# Editing a nanobody against a RelE/StbE family toxin

The target is a type II toxin-antitoxin system mRNA interferase toxin of the RelE/StbE family.

Target sequence: MIIEFSPKCQKSLIKIKKKNKSLFDKLEKQLLLFQKIPNHPSLRLHKLGGVQVDSWSISIDMSYRLLFYYRPVGQEKRIVFFAVGKHEEVYK

Starting nanobody (VHH), numbered sequentially rather than by an antibody scheme: EVQLVESGGGLVQTGDSLRLSCAASGSAFSLYSVAWFRQAPGKQRELVARVFPFGMTLYADFAKVRFTISRDTAKQTVYLQMSSLRPEDTAVYYCAVYTDTGTYWGQGTQVTVSS

All structures and binding changes described here are computed predictions, not laboratory measurements.

## The CDR2 and CDR3 contacts

Trial 1 makes R50L in CDR2, and predicted binding of the target deteriorates. The binder's Arg50 donates a hydrogen bond to the backbone of target Ile3. A leucine side chain has no donor, and the variant cannot be placed on the target with confidence. Loss of this polar anchor is a likely cause, and the starting design stays.

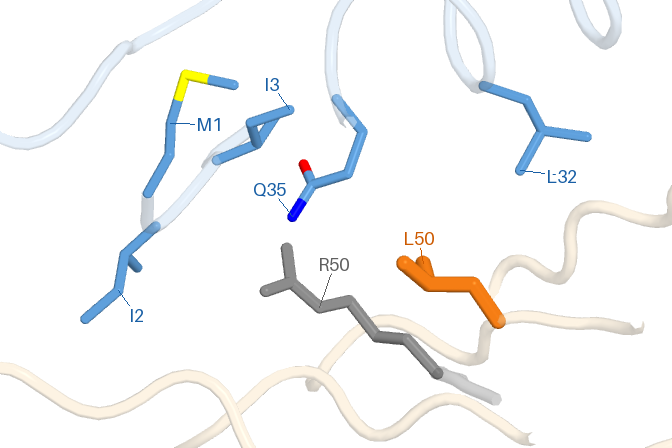
Close-up of R50L, with the old side chain in gray, the new one in orange and target residues, including Ile2, Ile3 and Gln35, in blue. These views use one predicted model apiece and draw its polar contacts as dashes; some don't hold up in repeat predictions, and the text doesn't count them.

Trial 2 makes D100E in CDR3, and the modelled interface is plausibly as stable as before. The binder's Asp100 only grazes target Arg71, Val73 and Arg78. Glutamate keeps the negative charge on a longer side chain, and a backbone hydrogen bond to Arg71 appears. That bond brings no clear advantage, so Asp100 is retained.

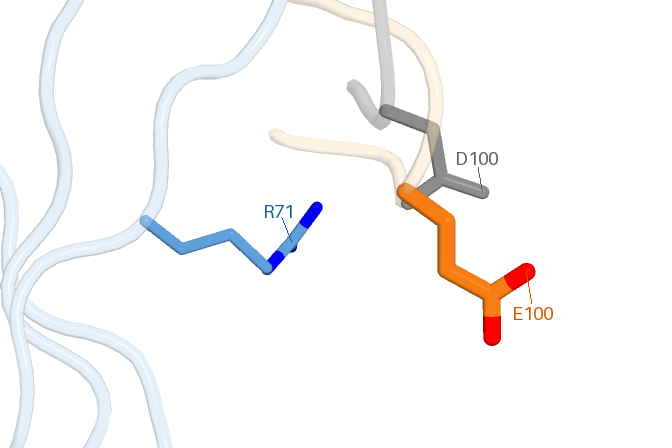
D100E beside target Arg71.

In trial 3, the L58S variant, predicted recognition of the target is far poorer than in the best design so far. Leu58 in CDR2 rests against target Leu31. Serine is small and polar, so it probably leaves that hydrophobic surface poorly covered. No reliable binding geometry emerges, and the edit is dropped.

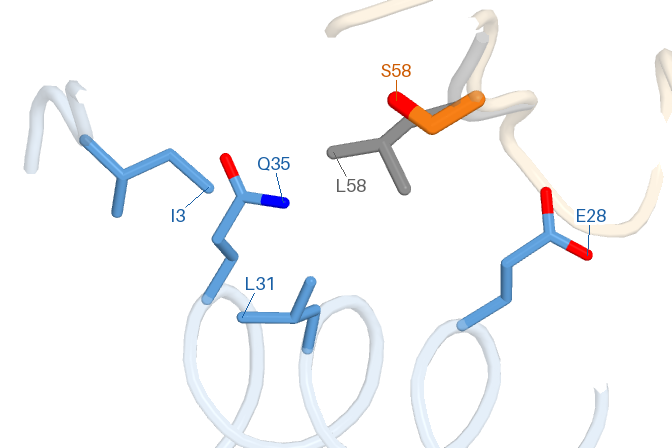
L58S laid onto the earlier design's pose, near target Ile3, Glu28, Leu31 and Gln35.

For D100N in trial 4, predicted binding is sharply down. Asparagine is nearly the same size as the binder's Asp100 but is neutral, and the variant's placement becomes uncertain. Since glutamate is tolerated, the charge probably matters: an acidic residue can attract target Arg71 and Arg78 even with little direct contact. Asp100 stays.

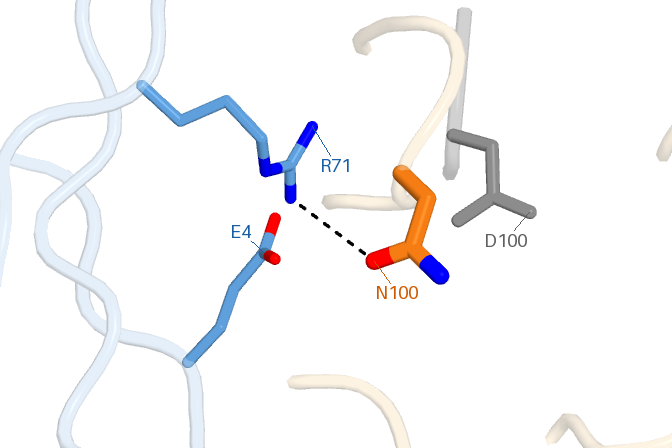
D100N with target Glu4 and Arg71.

Trial 5 makes F52Q in CDR2, and computed binding deteriorates. The ring of the binder's Phe52 lies against target Ile3 and Phe5, both nonpolar. A polar amide is presumably a poor partner for them, although the model gives no dependable contacts for the glutamine. The starting design remains the best design so far.

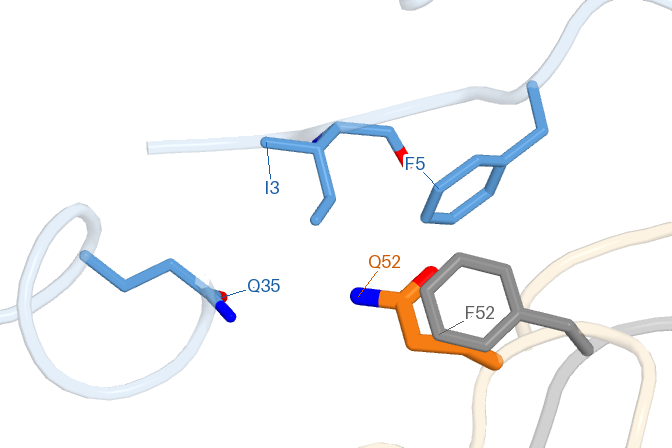
F52Q with target Ile3, Phe5 and Gln35.

Trial 6 makes L58P, and the modelled interface is plausibly more stable. Where the binder's Leu58 meets target Leu31, Pro58 meets target Leu32. Unlike serine, proline keeps a nonpolar surface here, and its ring also restricts the backbone.

Other contacts shift too. The binder's Phe54 trades target Gln10 for Phe24, which the binder's Met56 no longer touches, and its Asp100 gains a backbone hydrogen bond to target Arg71. Binder Lys64 comes close to target Lys36, a potentially repulsive pairing. The benefit may therefore lie in the overall fit as much as in the proline's own contact. L58P is carried forward.

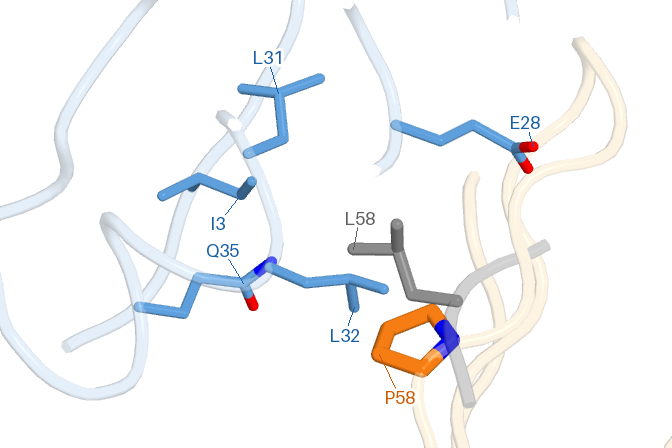
L58P among target residues including Glu28, Leu31, Leu32 and Gln35.

In trial 7, the M56K variant, recognition is predicted to be much poorer than in the best design so far. Met56 in CDR2 lies against target Glu28 and Leu31. Lysine could in principle pair with the glutamate, but no trustworthy complex is obtained. The cost of burying a charge beside the leucine is a reasonable explanation, and the edit is discarded.

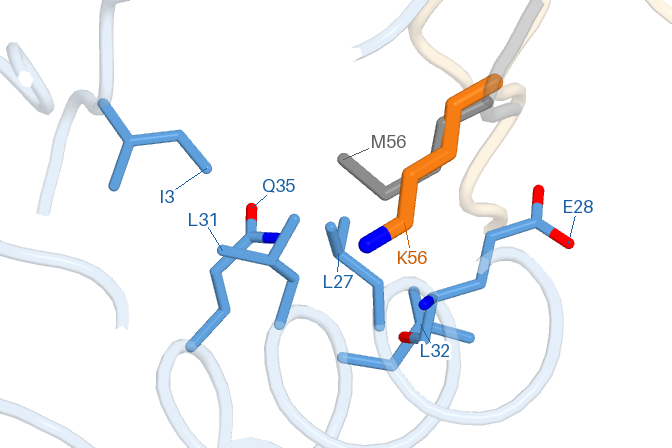
M56K laid onto the earlier design's pose, near target Leu27, Glu28, Leu31 and Leu32.

## CDR3 beside target Arg78

For T99A in trial 8, predicted binding is up. The binder's Thr99 makes a backbone hydrogen bond to target Arg78, and Ala99 keeps it, so the threonine side chain is not needed for that bond. Meanwhile, binder Thr103 loses its hydrogen bond to target Glu76. These contacts do not explain the gain. T99A is carried forward, making L58P+T99A the best design so far.

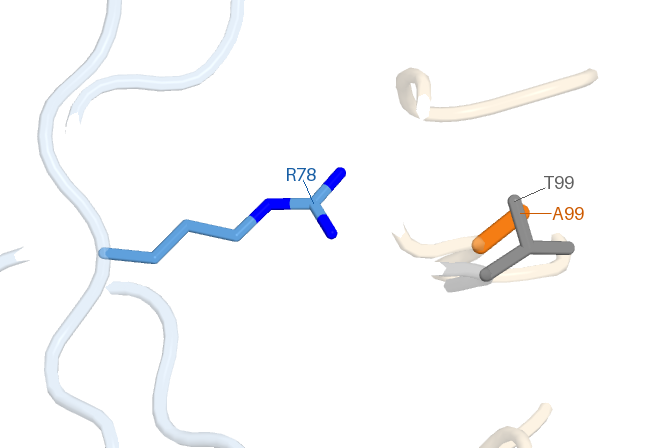
T99A beside target Arg78.

Trial 9 makes T103A, and predicted binding deteriorates greatly. In the best design so far, Thr103 of CDR3 forms a hydrogen bond with target Arg78. Alanine lacks the hydroxyl, and the variant has no well-defined position on the target. The same substitution thus has opposite effects at binder positions 99 and 103, probably because only the latter bonds through its side chain. Thr103 is kept.

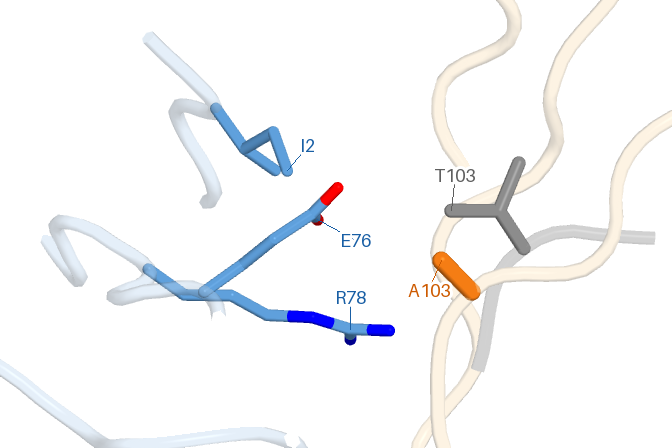
T103A with target Ile2, Glu76 and Arg78.

## The hydrophobic face and its charged edges

Trial 10 makes F54Y in CDR2, and the modelled interface is plausibly much less stable. Like the binder's Phe54, Tyr54 contacts target Phe5, Leu13 and Phe24, and binder Thr103 regains its hydrogen bond to target Glu76. The contacts alone do not account for the loss. One possibility is that the added hydroxyl must shed water in a nonpolar pocket. Phe54 stays.

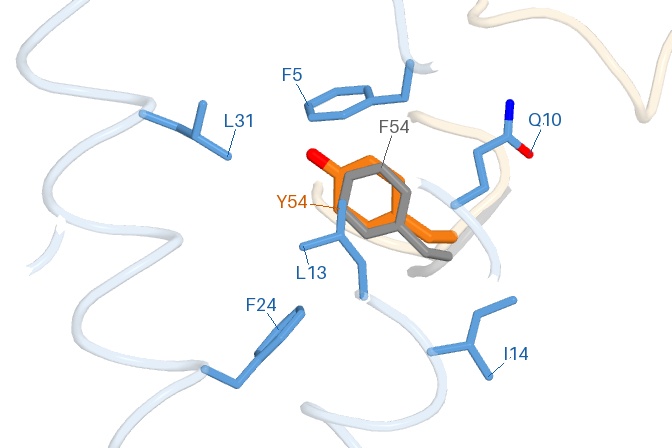
F54Y among target residues including Phe5, Leu13, Ile14 and Phe24.

In trial 11, the F52G variant, computed recognition is far poorer than in the best design so far. Glycine removes the binder ring that covers target Ile3 and Phe5, and may also loosen CDR2. The model finds no convincing arrangement, and the edit is dropped. Together with F52Q, this suggests that position 52 needs nonpolar bulk.

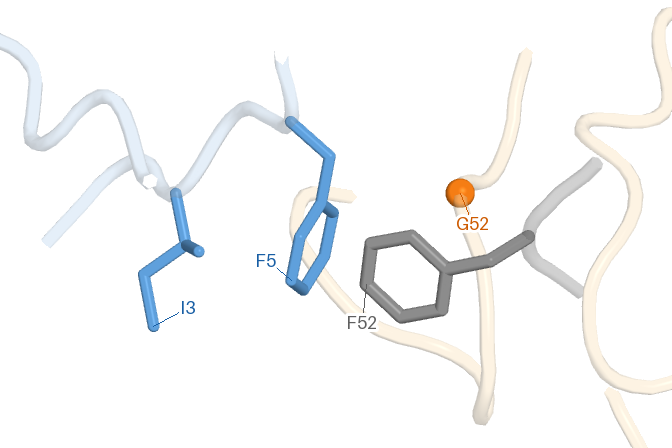
F52G with target Ile3 and Phe5.

For D100S in trial 12, expected binding is steeply down. The binder's Asp100 now has a backbone hydrogen bond to target Arg71. Serine could in principle keep such a bond, yet the variant cannot be positioned reliably. Both neutral replacements fare badly while glutamate is tolerated, which strengthens the case for a negative charge. Asp100 is retained.

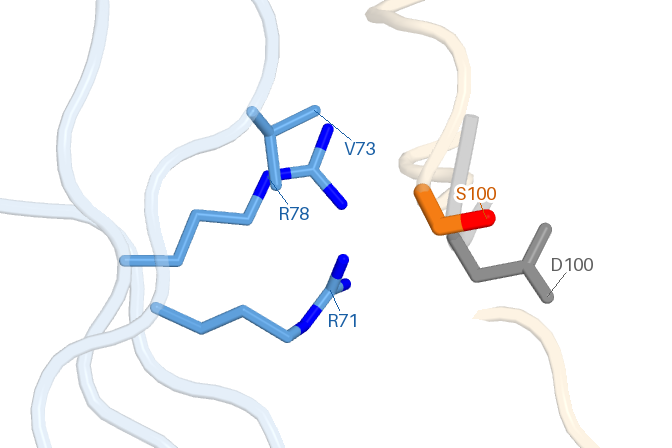
D100S laid onto the earlier design's pose, near target Arg71, Val73 and Arg78.

Trial 13 makes F54M, and predicted binding deteriorates severely. Methionine still reaches target Phe5, Leu13 and Phe24, as the binder's Phe54 does, but the surroundings rearrange. Binder Met56 picks up target Phe24 and Leu27, and binder Thr57 gains a backbone hydrogen bond to target Glu28. Backbone hydrogen bonds are lost between binder Leu31 in CDR1 and target Gln10, and between binder Asp100 and target Arg71. A flexible chain may seat the binder less well than a rigid ring, even when it touches the same residues. The edit is not kept.

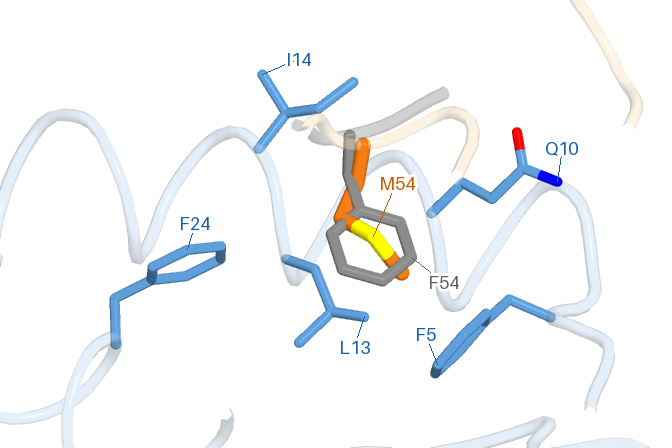
F54M with target Phe5, Gln10, Leu13, Ile14 and Phe24.

Trial 14 makes G55K in CDR2, and the computed interface is plausibly far less stable. The binder's Gly55 makes only glancing contact with target Lys17, and the variant's contacts cannot be assigned with confidence. The new lysine may be repelled by Lys17, or the loop may need a backbone shape that glycine adopts most easily. This trial cannot separate the two explanations. Gly55 stays.

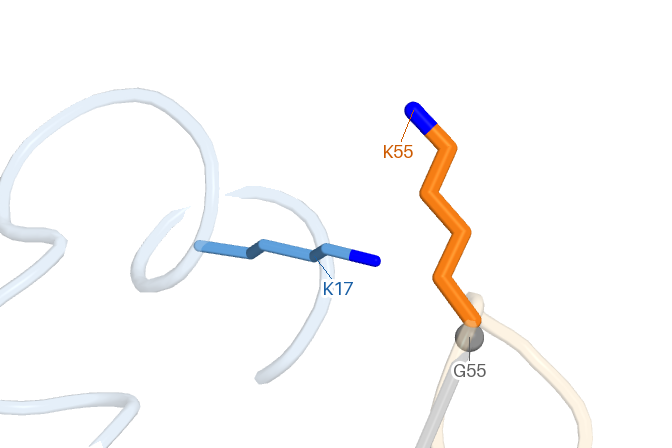
G55K laid onto the earlier design's pose, beside target Lys17.

Trial 15 repeats M56K, now with T99A present, and predicted recognition is again far poorer than in the best design so far. The binder's Met56 still rests on target Glu28 and Leu31, and lysine again yields no dependable complex. The CDR3 edit does not rescue what appears to be a poor site for a positive charge, and M56K is set aside.

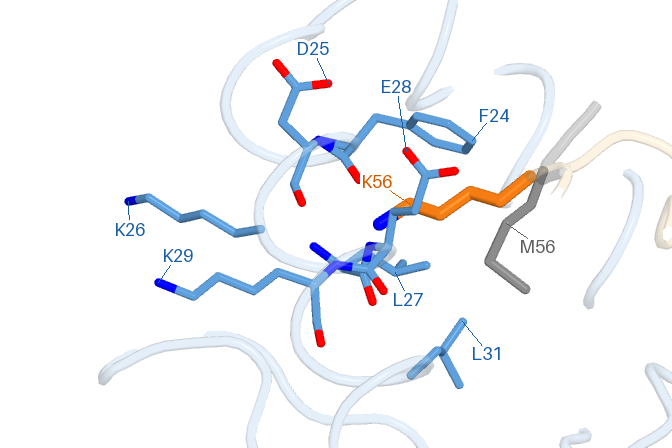
M56K laid onto the earlier design's pose, near target Phe24, Leu27, Glu28 and Leu31.

For M56F in trial 16, predicted binding is up. The binder's Phe56 keeps methionine's contacts with target Glu28 and Leu31 and also reaches target Leu32, which binder Pro58 ceases to touch. A broad, uncharged ring plausibly covers this helical surface better than methionine does, a reading that also fits the poor results with lysine. M56F is carried forward, giving M56F+L58P+T99A.

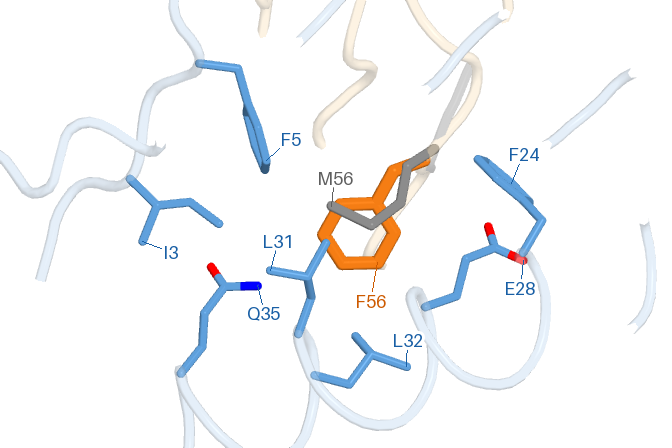
M56F among target residues including Phe24, Glu28, Leu31 and Leu32.

## Aromatic contacts at target Ile2 and Phe5

Trial 17 makes Y98M in CDR3, and modelled binding deteriorates. The binder's Tyr98 lies against target Ile2, whereas Met98 loses that contact and merely brushes target Arg78. The flat ring probably offers the isoleucine a surface that the narrower methionine does not supply. Tyr98 is retained.

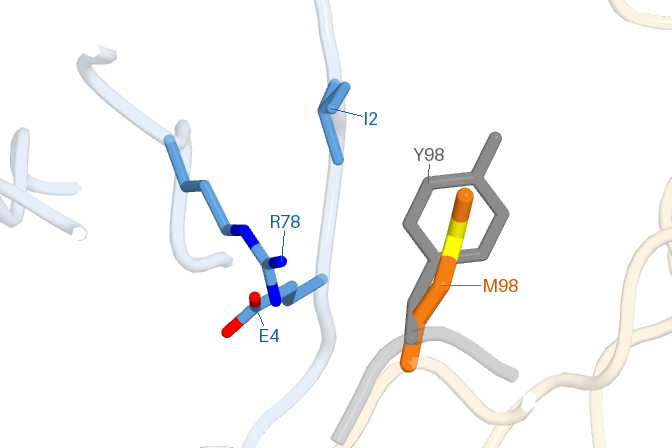
Y98M with target Ile2, Glu4 and Arg78.

Trial 18 makes F54W, and the predicted interface is plausibly as stable as before. At this stage the binder's Phe54 touches target Phe5, Leu13, Ile14 and Phe24. Trp54 keeps all of these and adds target Gln10 and Leu31. The pocket seems to accept a larger aromatic group, but the wider contact brings no clear benefit, so Phe54 stays.

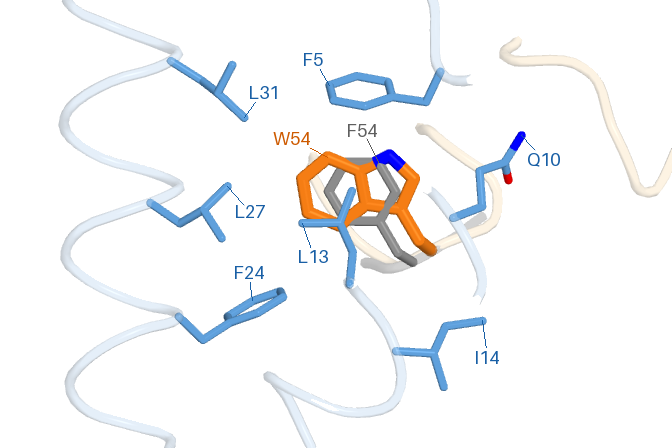
F54W among target residues including Phe5, Gln10, Leu13, Ile14, Phe24 and Leu31.

## The whole interface

The best design overall is M56F+L58P+T99A. It is predicted to bind far better than the starting nanobody, and its interface is modelled with confidence.

Final sequence: EVQLVESGGGLVQTGDSLRLSCAASGSAFSLYSVAWFRQAPGKQRELVARVFPFGFTPYADFAKVRFTISRDTAKQTVYLQMSSLRPEDTAVYYCAVYADTGTYWGQGTQVTVSS

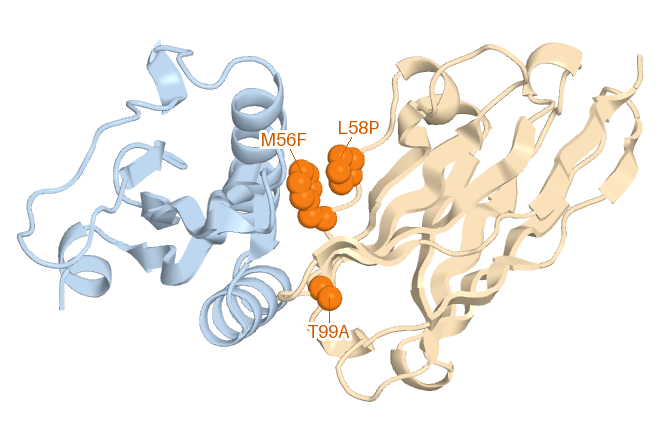
The whole final complex, with the target in pale blue, the binder in pale orange and the side chains changed by M56F+L58P+T99A as orange spheres.

The predictions favor a binder whose CDR2 presents aromatic rings to the target's hydrophobic face. Binder Phe52 covers target Ile3 and Phe5, binder Phe54 sits among target Phe5, Leu13, Ile14 and Phe24, and binder Phe56 lies along target Glu28, Leu31 and Leu32. Tryptophan is a comparable option at position 54. Around these rings, the favored binder residues are Arg50, which bonds to the backbone of target Ile3, glycine at 55 and proline at 58.

In CDR3, the predictions favor Tyr98 against target Ile2, and alanine over threonine at 99, where the bond to target Arg78 involves the backbone. Binder position 100 does best with an acidic side chain near target Arg71, and position 103 with threonine, whose hydroxyl can bond to target Arg78.

The predictions weigh against small or polar replacements at binder positions 52 and 58, tyrosine or methionine at 54, lysine at 55 or 56, and methionine at 98. They also disfavor removing the side-chain hydrogen bonds at 50 and 103, or the negative charge at 100.